Changes to a minibinder against a Usp domain protein

The target was a Usp domain-containing protein from Cyclophyllidea, possibly a single domain of it, with this sequence: MQEEKRDAITKSASISSSSSSKGIERTDSLSNRLILVPVQDDSIAERLFTWYYQYFRRPEDELIVLTTVEPTLQMQKVGVSSDDPLVEAAMVGGRNIIRRFLQRAHERSIPCRGVVQLDISPALSIVRTARERGAHIILMCPRGNLGGESGKTEFDSATEYVLRNCPDIALAIVPPTMGERRIRRNSFYKEYIDNFM

The starting design was an 84-residue minibinder: MDDDDDDDDLLSFEASLRSVPIEDDDDDDDDELIVVEVTVYDRKGGARVEATLYYNSDGELKKVETKGSDPSLQKFAIKQFIDN

Predicted structure:
């Protein structure tokens, strides 16, 4: 039952750059809530941020928005170099997603870091980042349609991987068509319940 | 071999953005800087670079500072935010 979590809170020298609080105050790691937000494109990123801000946010939150860029076949064969224009080109989309998310968070005074990783396994990238950063919550939006029988998408595989490989980190799932699909389903359910009663 | 897993993220960058007030001076009014901190890490080579970019409220880049000695990583880090 006892555990040694005292150390987790002092590693933040670069994260918060709050060297003003460096090692002298709180010993409790519950003062910050760290949320990893994996995103694959800008529309998912915007939906996750909007939902987070409207329904989930607390003042003590810090976000890490993560996008994973898969290397092209050429990069997998030849190797990756930061001098390579192909590597720069592959990273542009991820950079732009992260920059826009950082701007959204900054406008609302929400501490946020953006991470782009060039990695062949997006699901592993999510799990590794959550563990390395000590995330308390992973906030995800699965790809595809969750309402139908064809709800099996690539995000479903990544979501399943996260569930299996981070059982001690809370996972929150935001539907891909949050406002419209959820409202319709709730209206149908409520209508059914009212008629049945 | 691949079990070493030192290649699972081949190149990584991290960025954050914050505002810092400018206390004095200035003709008026837009008196804060936007600070973008960027870290680039190449796991395969073990190299790491940090860059800090300072923008005024009009979006003009005023200053760049770097740490780390790898010139190609320095260039990569700066490019992530100058080429907007």
């Amino acid at each position: 039952m006892q555990e040694e979590k005292r150390d987790a809170i002092t590693k933040s020298a670069s994260i918060s750059s709050s060297s003003s609080s460096k090692g002298i105050e709180r010993t409790d790691s519950l003062s910050n809530r760290l949320i990893l937000v994996p995103v694959q494109d800008d529309s998912i990123a915007e939906r996750l941020f909007t939902w987070y801000y409207q329904y989930f946010r607390r003042p003590e939150d810090e976000l890490i928005v993560l996008t994973t860029v898969e290397p092209t076949l050429q990069m997998q064969k030849v190797g990756v170099s930061s001098d390579d224009p192909l590597v720069e080109a592959a990273m542009v989309g991820g950079r732009n997603i992260i920059r826009r998310f950082l701007q959204r968070a900054h406008e609302r005074s929400i501490p946020c870091r953006g991470v782009v990783q060039l990695d062949i396994s997006p699901a592993l990238s999510i799990v590794r980042t959550a563990r390395e950063r000590g995330a308390h919550i992973i906030l995800m939006c699965p790809r595809g349609n969750l309402g139908g029988e064809s709800g099996k998408t690539e995000f479903d595989s990544a979501t399943e991987y996260v569930l299996r490989n981070c059982p001690d980190i809370a996972l929150a799932i935001v539907p891909p068509t949050m406002g419209e699909r959820r409202i319709r389903r709730n209206s149908f359910y409520k209508e059914y319940i009212d008629n049945f009663m | 071999m691949d079990d070493d897993d030192d290649d699972d993220d081949l190149l990584s960058f991290e960025a954050s953005l914050r505002s810092v007030p400018i206390e004095d001076d200035d003709d008026d009014d837009d008196d804060e800087l936007i600070v973008v901190e960027v870290t680039v890490y190449d796991r395969k080579g073990g190299a790491r670079v940090e860059a800090t970019l300072y923008y005024n409220s009009d979006g003009e880049l005023k200053k760049v500072e770097t740490k780390g000695s790898d010139p190609s990583l320095q260039k990569f880090a700066i490019k992530q935010f100058i080429d907007n």

Every structure here was computed, and every outcome was inferred from those predictions rather than measured.

The first trial made the change E14D in the starting design, our initial template. E14, on the binder's first strand, formed salt bridges with target R113 and R133 and lay against V115. The variant ranked worse and could not be placed confidently on the target. Aspartate keeps the charge but is one carbon shorter, so reach probably mattered here.

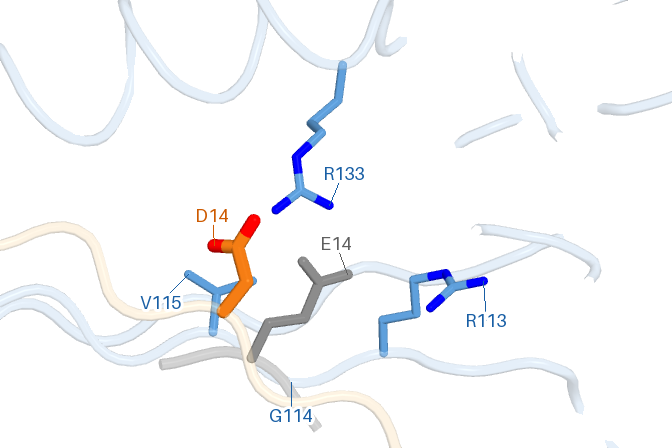
E14D overlaid on the template's pose near target R113, V115 and R133, with the old side chain gray, the new one orange and target residues blue. Here and below, any dashes link polar atoms that lie close in one sampled model; the discussion ignores those that don't recur across predictions.

Trial two combined L10I/E14W. Besides replacing that glutamate, it altered binder L10, which nestled against target P71, V80 and L118 and paired its backbone with L118. This design ranked far worse, with no reliable binding arrangement. Tryptophan cannot form salt bridges, and isoleucine branches closer to the backbone than leucine, so either change may have spoiled the fit.

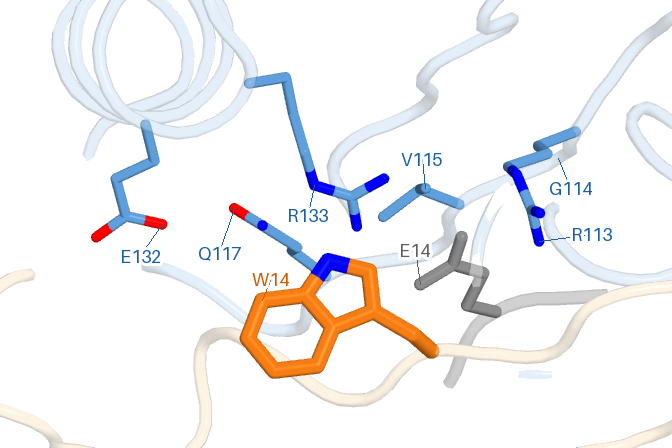
E14W overlaid on the template's pose, beside target R113, V115, E132 and R133.

Next came L17T/N84E. Further along the binder's strand, L17 rested on target H106, while the binder's terminal N84 had no lasting partner. The pair ranked worse. T17 still touched H106, and E84 gained a salt bridge to target R99. Perhaps the smaller, more polar threonine gave up useful hydrophobic surface, though the changes were not tested separately.

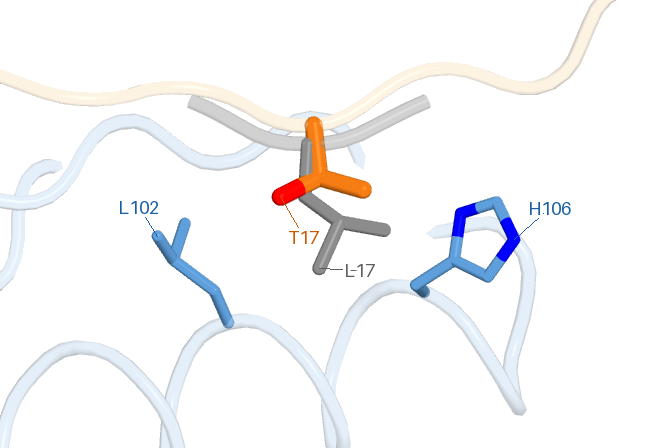
L17T near target L102 and H106, with the old binder overlaid on the new pose.

Trial four, L17F/S19K, changed binder residues that shared target H106, the leucine leaning on it and the serine hydrogen bonding to it. The result ranked worse than the template. F17 reached target L102 as well as H106, but K19 only lay against the histidine, and binder S72 lost its hydrogen bond to target S82. The missing polar contacts may have outweighed anything the ring added.

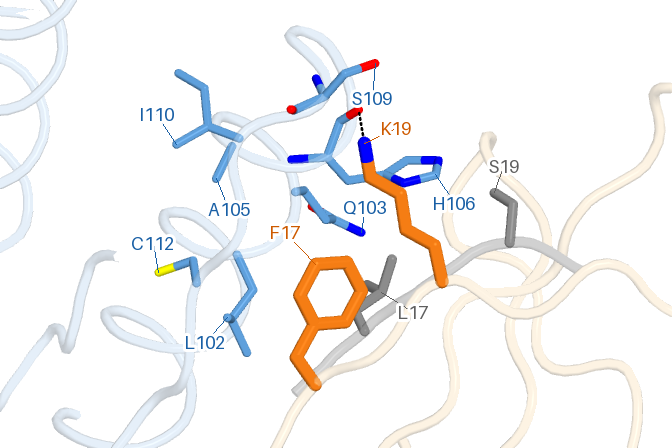
L17F/S19K among target residues including L102, Q103 and H106.

Trial five was D9P/L17M/S72K. The binder's loop residue D9 touched target R128 and made a backbone hydrogen bond to D119. Binder L17 sat on target H106, and S72, in the binder's second helix, hydrogen bonded to target S82 and touched D83. This combination ranked better and became the template. P9 now lay against target Q117, D119 and R128, M17 spread across target L102, Q103 and H106, and K72 formed a salt bridge with target D83. Removing an acid near D119, fitting a flexible side chain to the target helix and pairing opposite charges could each have helped.

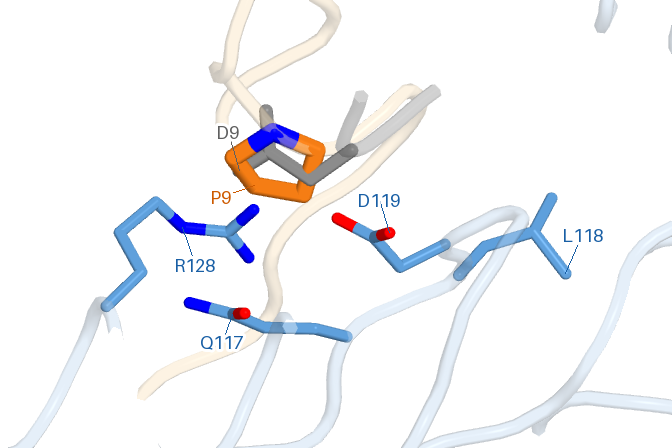
D9P beside target Q117, L118, D119 and R128.

In trial six, D7N neutralized a residue of the binder's first helix that made a backbone hydrogen bond to target R128. It ranked about the same, so the template stayed. Asparagine kept the bond, as one might expect of a contact made through the backbone.

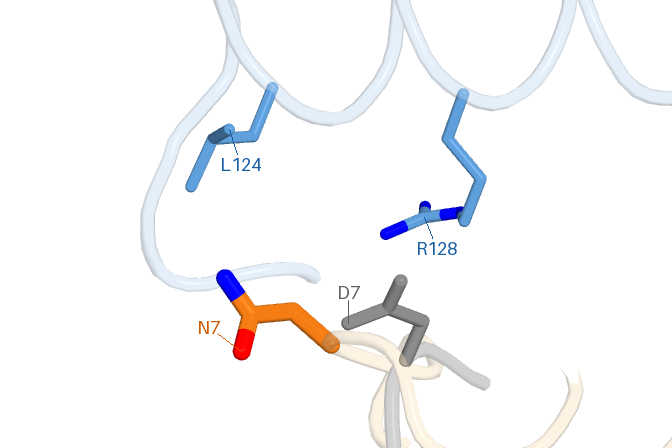
D7N with target L124 and R128.

Trial seven introduced P9T/Q80V. The proline touched target Q117, D119 and R128, while Q80, on the binder's second helix, met target R95 through packing and a backbone hydrogen bond. The ranking hardly moved, and neither change was kept. T9 hydrogen bonded to D119 and R128, and V80 added contact with target M91 and V92, but binder F81 came away from target R99. Gains and losses may have cancelled.

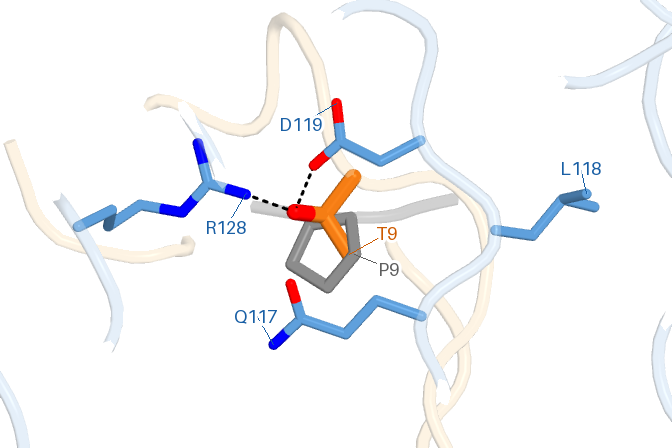
P9T alongside target Q117, L118, D119 and R128.

The eighth trial, I34V, trimmed a residue on the binder's second strand that only grazed target H106. It ranked roughly level with the template and was not adopted. Valine grazed the histidine too, suggesting that the missing methyl group had contributed little.

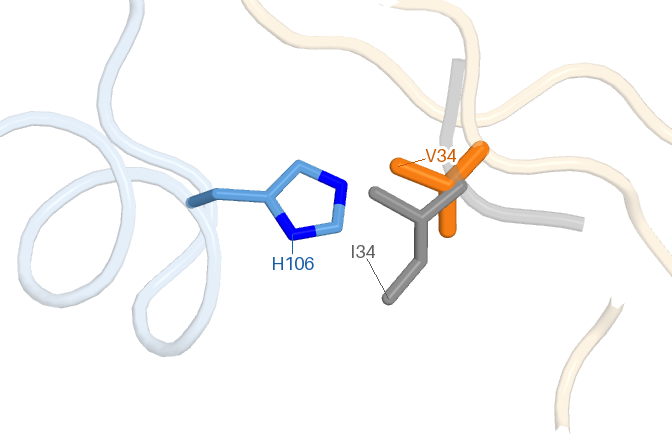
I34V and target H106.

Trial nine paired F13I/K79R. Binder F13, in the first strand, lay against target V116 and shared backbone hydrogen bonding with it. Binder K79, in the second helix, touched target E88 and formed a salt bridge with it. The variant ranked better, and both changes entered the template. I13 preserved the backbone pairing and contacted target M91, R79 kept the salt bridge, and binder F76 traded contact with M91 for E88. Isoleucine favors strands and arginine pairs well with carboxylates, so either could explain the gain.

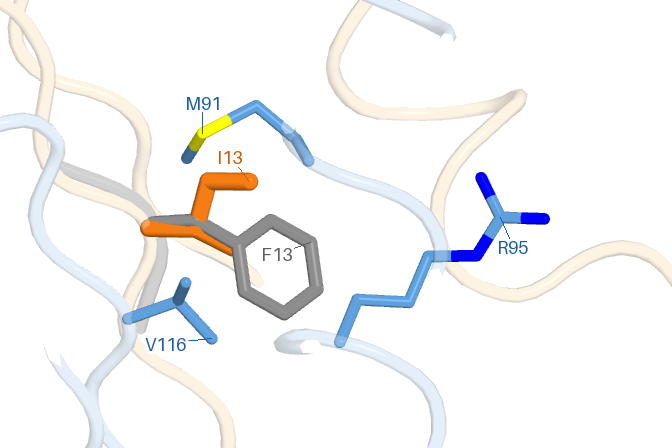
F13I near target M91, R95 and V116.

Trial ten brought L10R/L11F/F81Y. Binder L10 contacted target P71, V80 and L118, binder L11 contacted target M91 and L118, and binder F81 rested on target R99. Together the changes ranked far worse. The binder shifted, with R10 only brushing V80 and L118, F11 turning to target S81, S82 and V87, and Y81 moving to target R95. A charge on a hydrophobic patch was a likely cause, although the larger rings may have contributed.

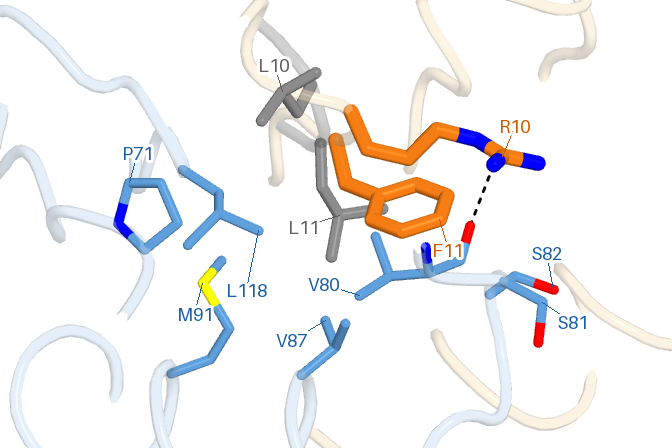
L10R/L11F among target P71, V80, S82, V87, M91 and L118.

Then came I13T/A15S, in the middle of the binder's first strand. I13 touched target M91 and paired with the backbone of V116, and binder A15 paired with that of target G114. This variant ranked far worse, and its placement was uncertain. With no dependable contacts to inspect, we can only suppose that hydroxyl groups were costly to bury there or unsettled the strand pairing.

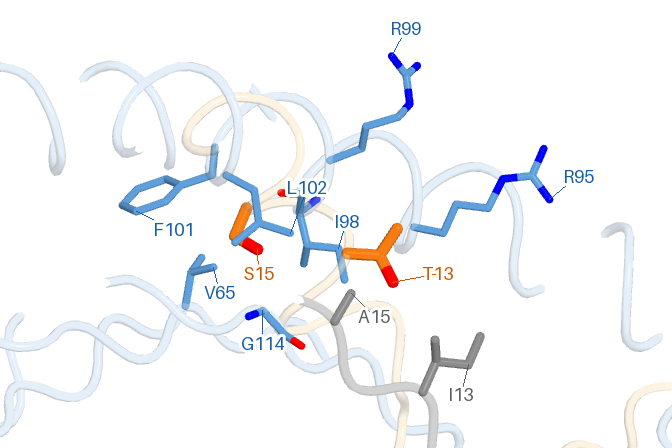
I13T/A15S overlaid on the template's pose, near target R95, I98, F101, L102 and G114.

Trial twelve, L10N/M17R, replaced the binder leucine facing target P71, V80 and L118 and the methionine lying on target Q103 and H106. Against the template, it ranked far worse. N10 retained only a glancing contact with L118, and R17 hydrogen bonded to Q103 in place of the methionine's packing. Every replacement of L10 so far had accompanied a large drop, which suggested a need for leucine's shape and nonpolar character, though none had been made alone.

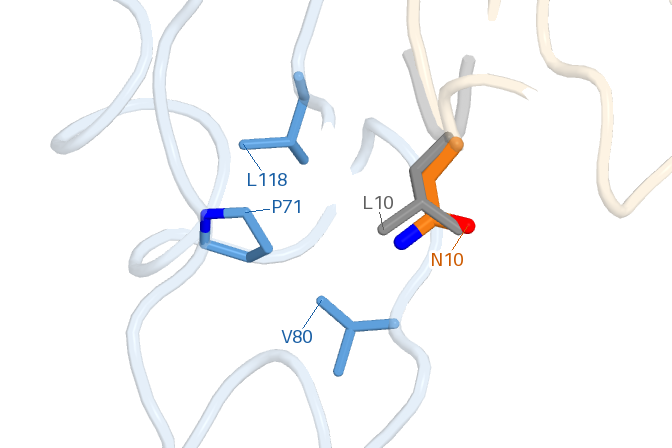
L10N with target P71, V80 and L118.

Trial thirteen made the single change R18M, at a first-strand binder position that scarcely reached target H106. It ranked worse. Methionine was just as marginal to the interface, so the contacts did not explain the result.

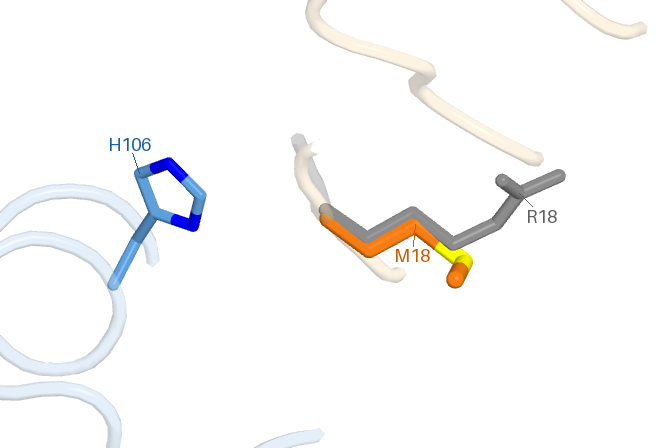
R18M and target H106.

In trial fourteen the changes were P9M/L73Q/R79K. Binder P9 lay on target Q117 and D119. In the binder's second helix, L73 skimmed target S82 and R79 formed a salt bridge with target E88. The design ranked worse. Yet M9 touched target Q117 and R128, Q73 hydrogen bonded to S82, and K79 kept the salt bridge. Binder L11 did lose contact with target M91, which may have mattered, but no single change could be blamed.

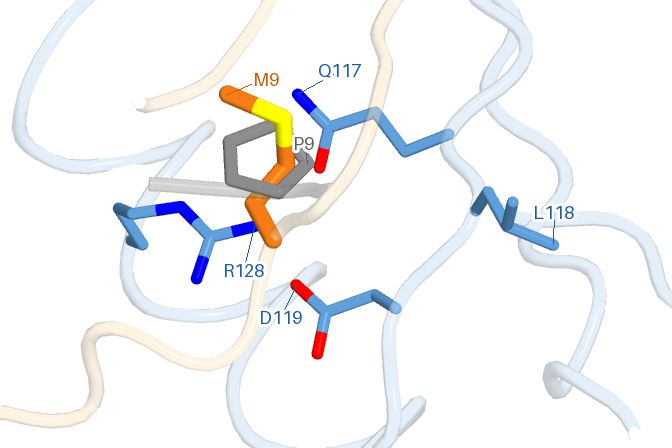
P9M next to target Q117, L118, D119 and R128.

Trial fifteen, G45K, added a side chain at a binder loop position that had no consistent contact with the target. It ranked better and was carried forward as the template. K45 formed a salt bridge with target D83, and nearby binder D42 gained hydrogen bonds to target S82, although some packing elsewhere was lost, including binder K72 against that same aspartate. Here the change stood alone, and it probably helped by tying the binder's loop to the target's.

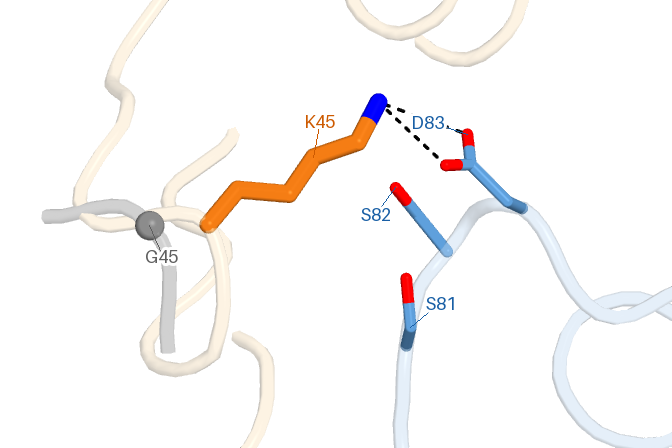
G45K beside target S81, S82 and D83.

Trial sixteen tested D7N/R18Q. In this template, binder D7 made only faint contact with target R128, as did binder R18 with target H106. The ranking was essentially unchanged, and the template stood. N7 made a backbone hydrogen bond to R128 and Q18 stayed at the fringe of H106, apparently too small a difference to matter.

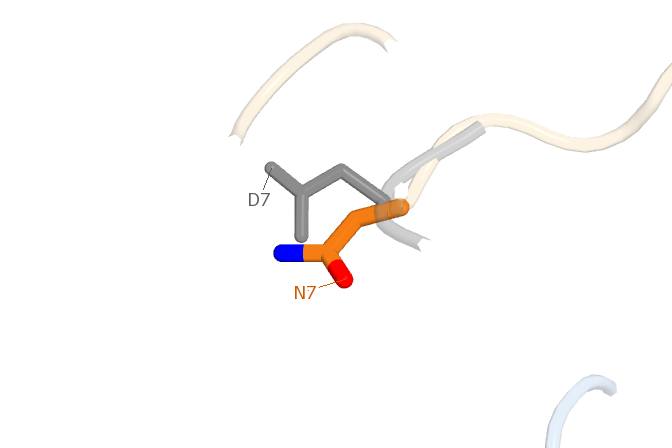
D7N in the binder, with no target residue near enough to be drawn.

The best design overall came from trial fifteen and carried D9P/F13I/L17M/G45K/S72K/K79R. It ranked far better than the start, and its interface was predicted with confidence.

Its sequence was: MDDDDDDDPLLSIEASMRSVPIEDDDDDDDDELIVVEVTVYDRKKGARVEATLYYNSDGELKKVETKGSDPKLQKFAIRQFIDN

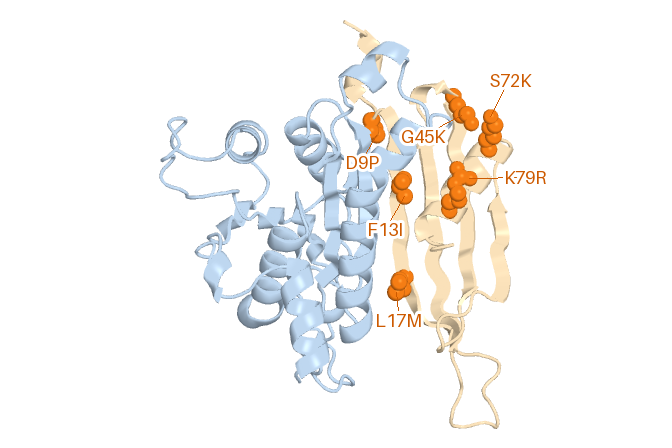
The whole final complex, with the target pale blue, the binder pale orange and side chains that differ from the start as orange spheres.

So what did this target want? The predictions favored a binder strand that paired its backbone with target G114, V116 and L118. Along that strand they favored leucines at 10 and 11 against target V80, M91 and L118, nonpolar residues at 13 and 15, and a glutamate at 14 reaching target R113 and R133. At target H106, the best design offered a flexible methionine at 17 and a hydrogen-bonding serine at 19.

Around the strand, the predictions favored complementary charges, with binder K45 facing target D83 and binder R79 facing target E88. Binder D42, F76, Q80 and F81 extended the modelled interface over target S82, E88, R95 and R99. The clearest thing to avoid was shortening binder E14, and methionine at binder position 18 was also disfavored for reasons unknown. Polar or charged residues at binder positions 10, 13, 15 and 17 looked unfavorable too, although that evidence came from changes made in combination.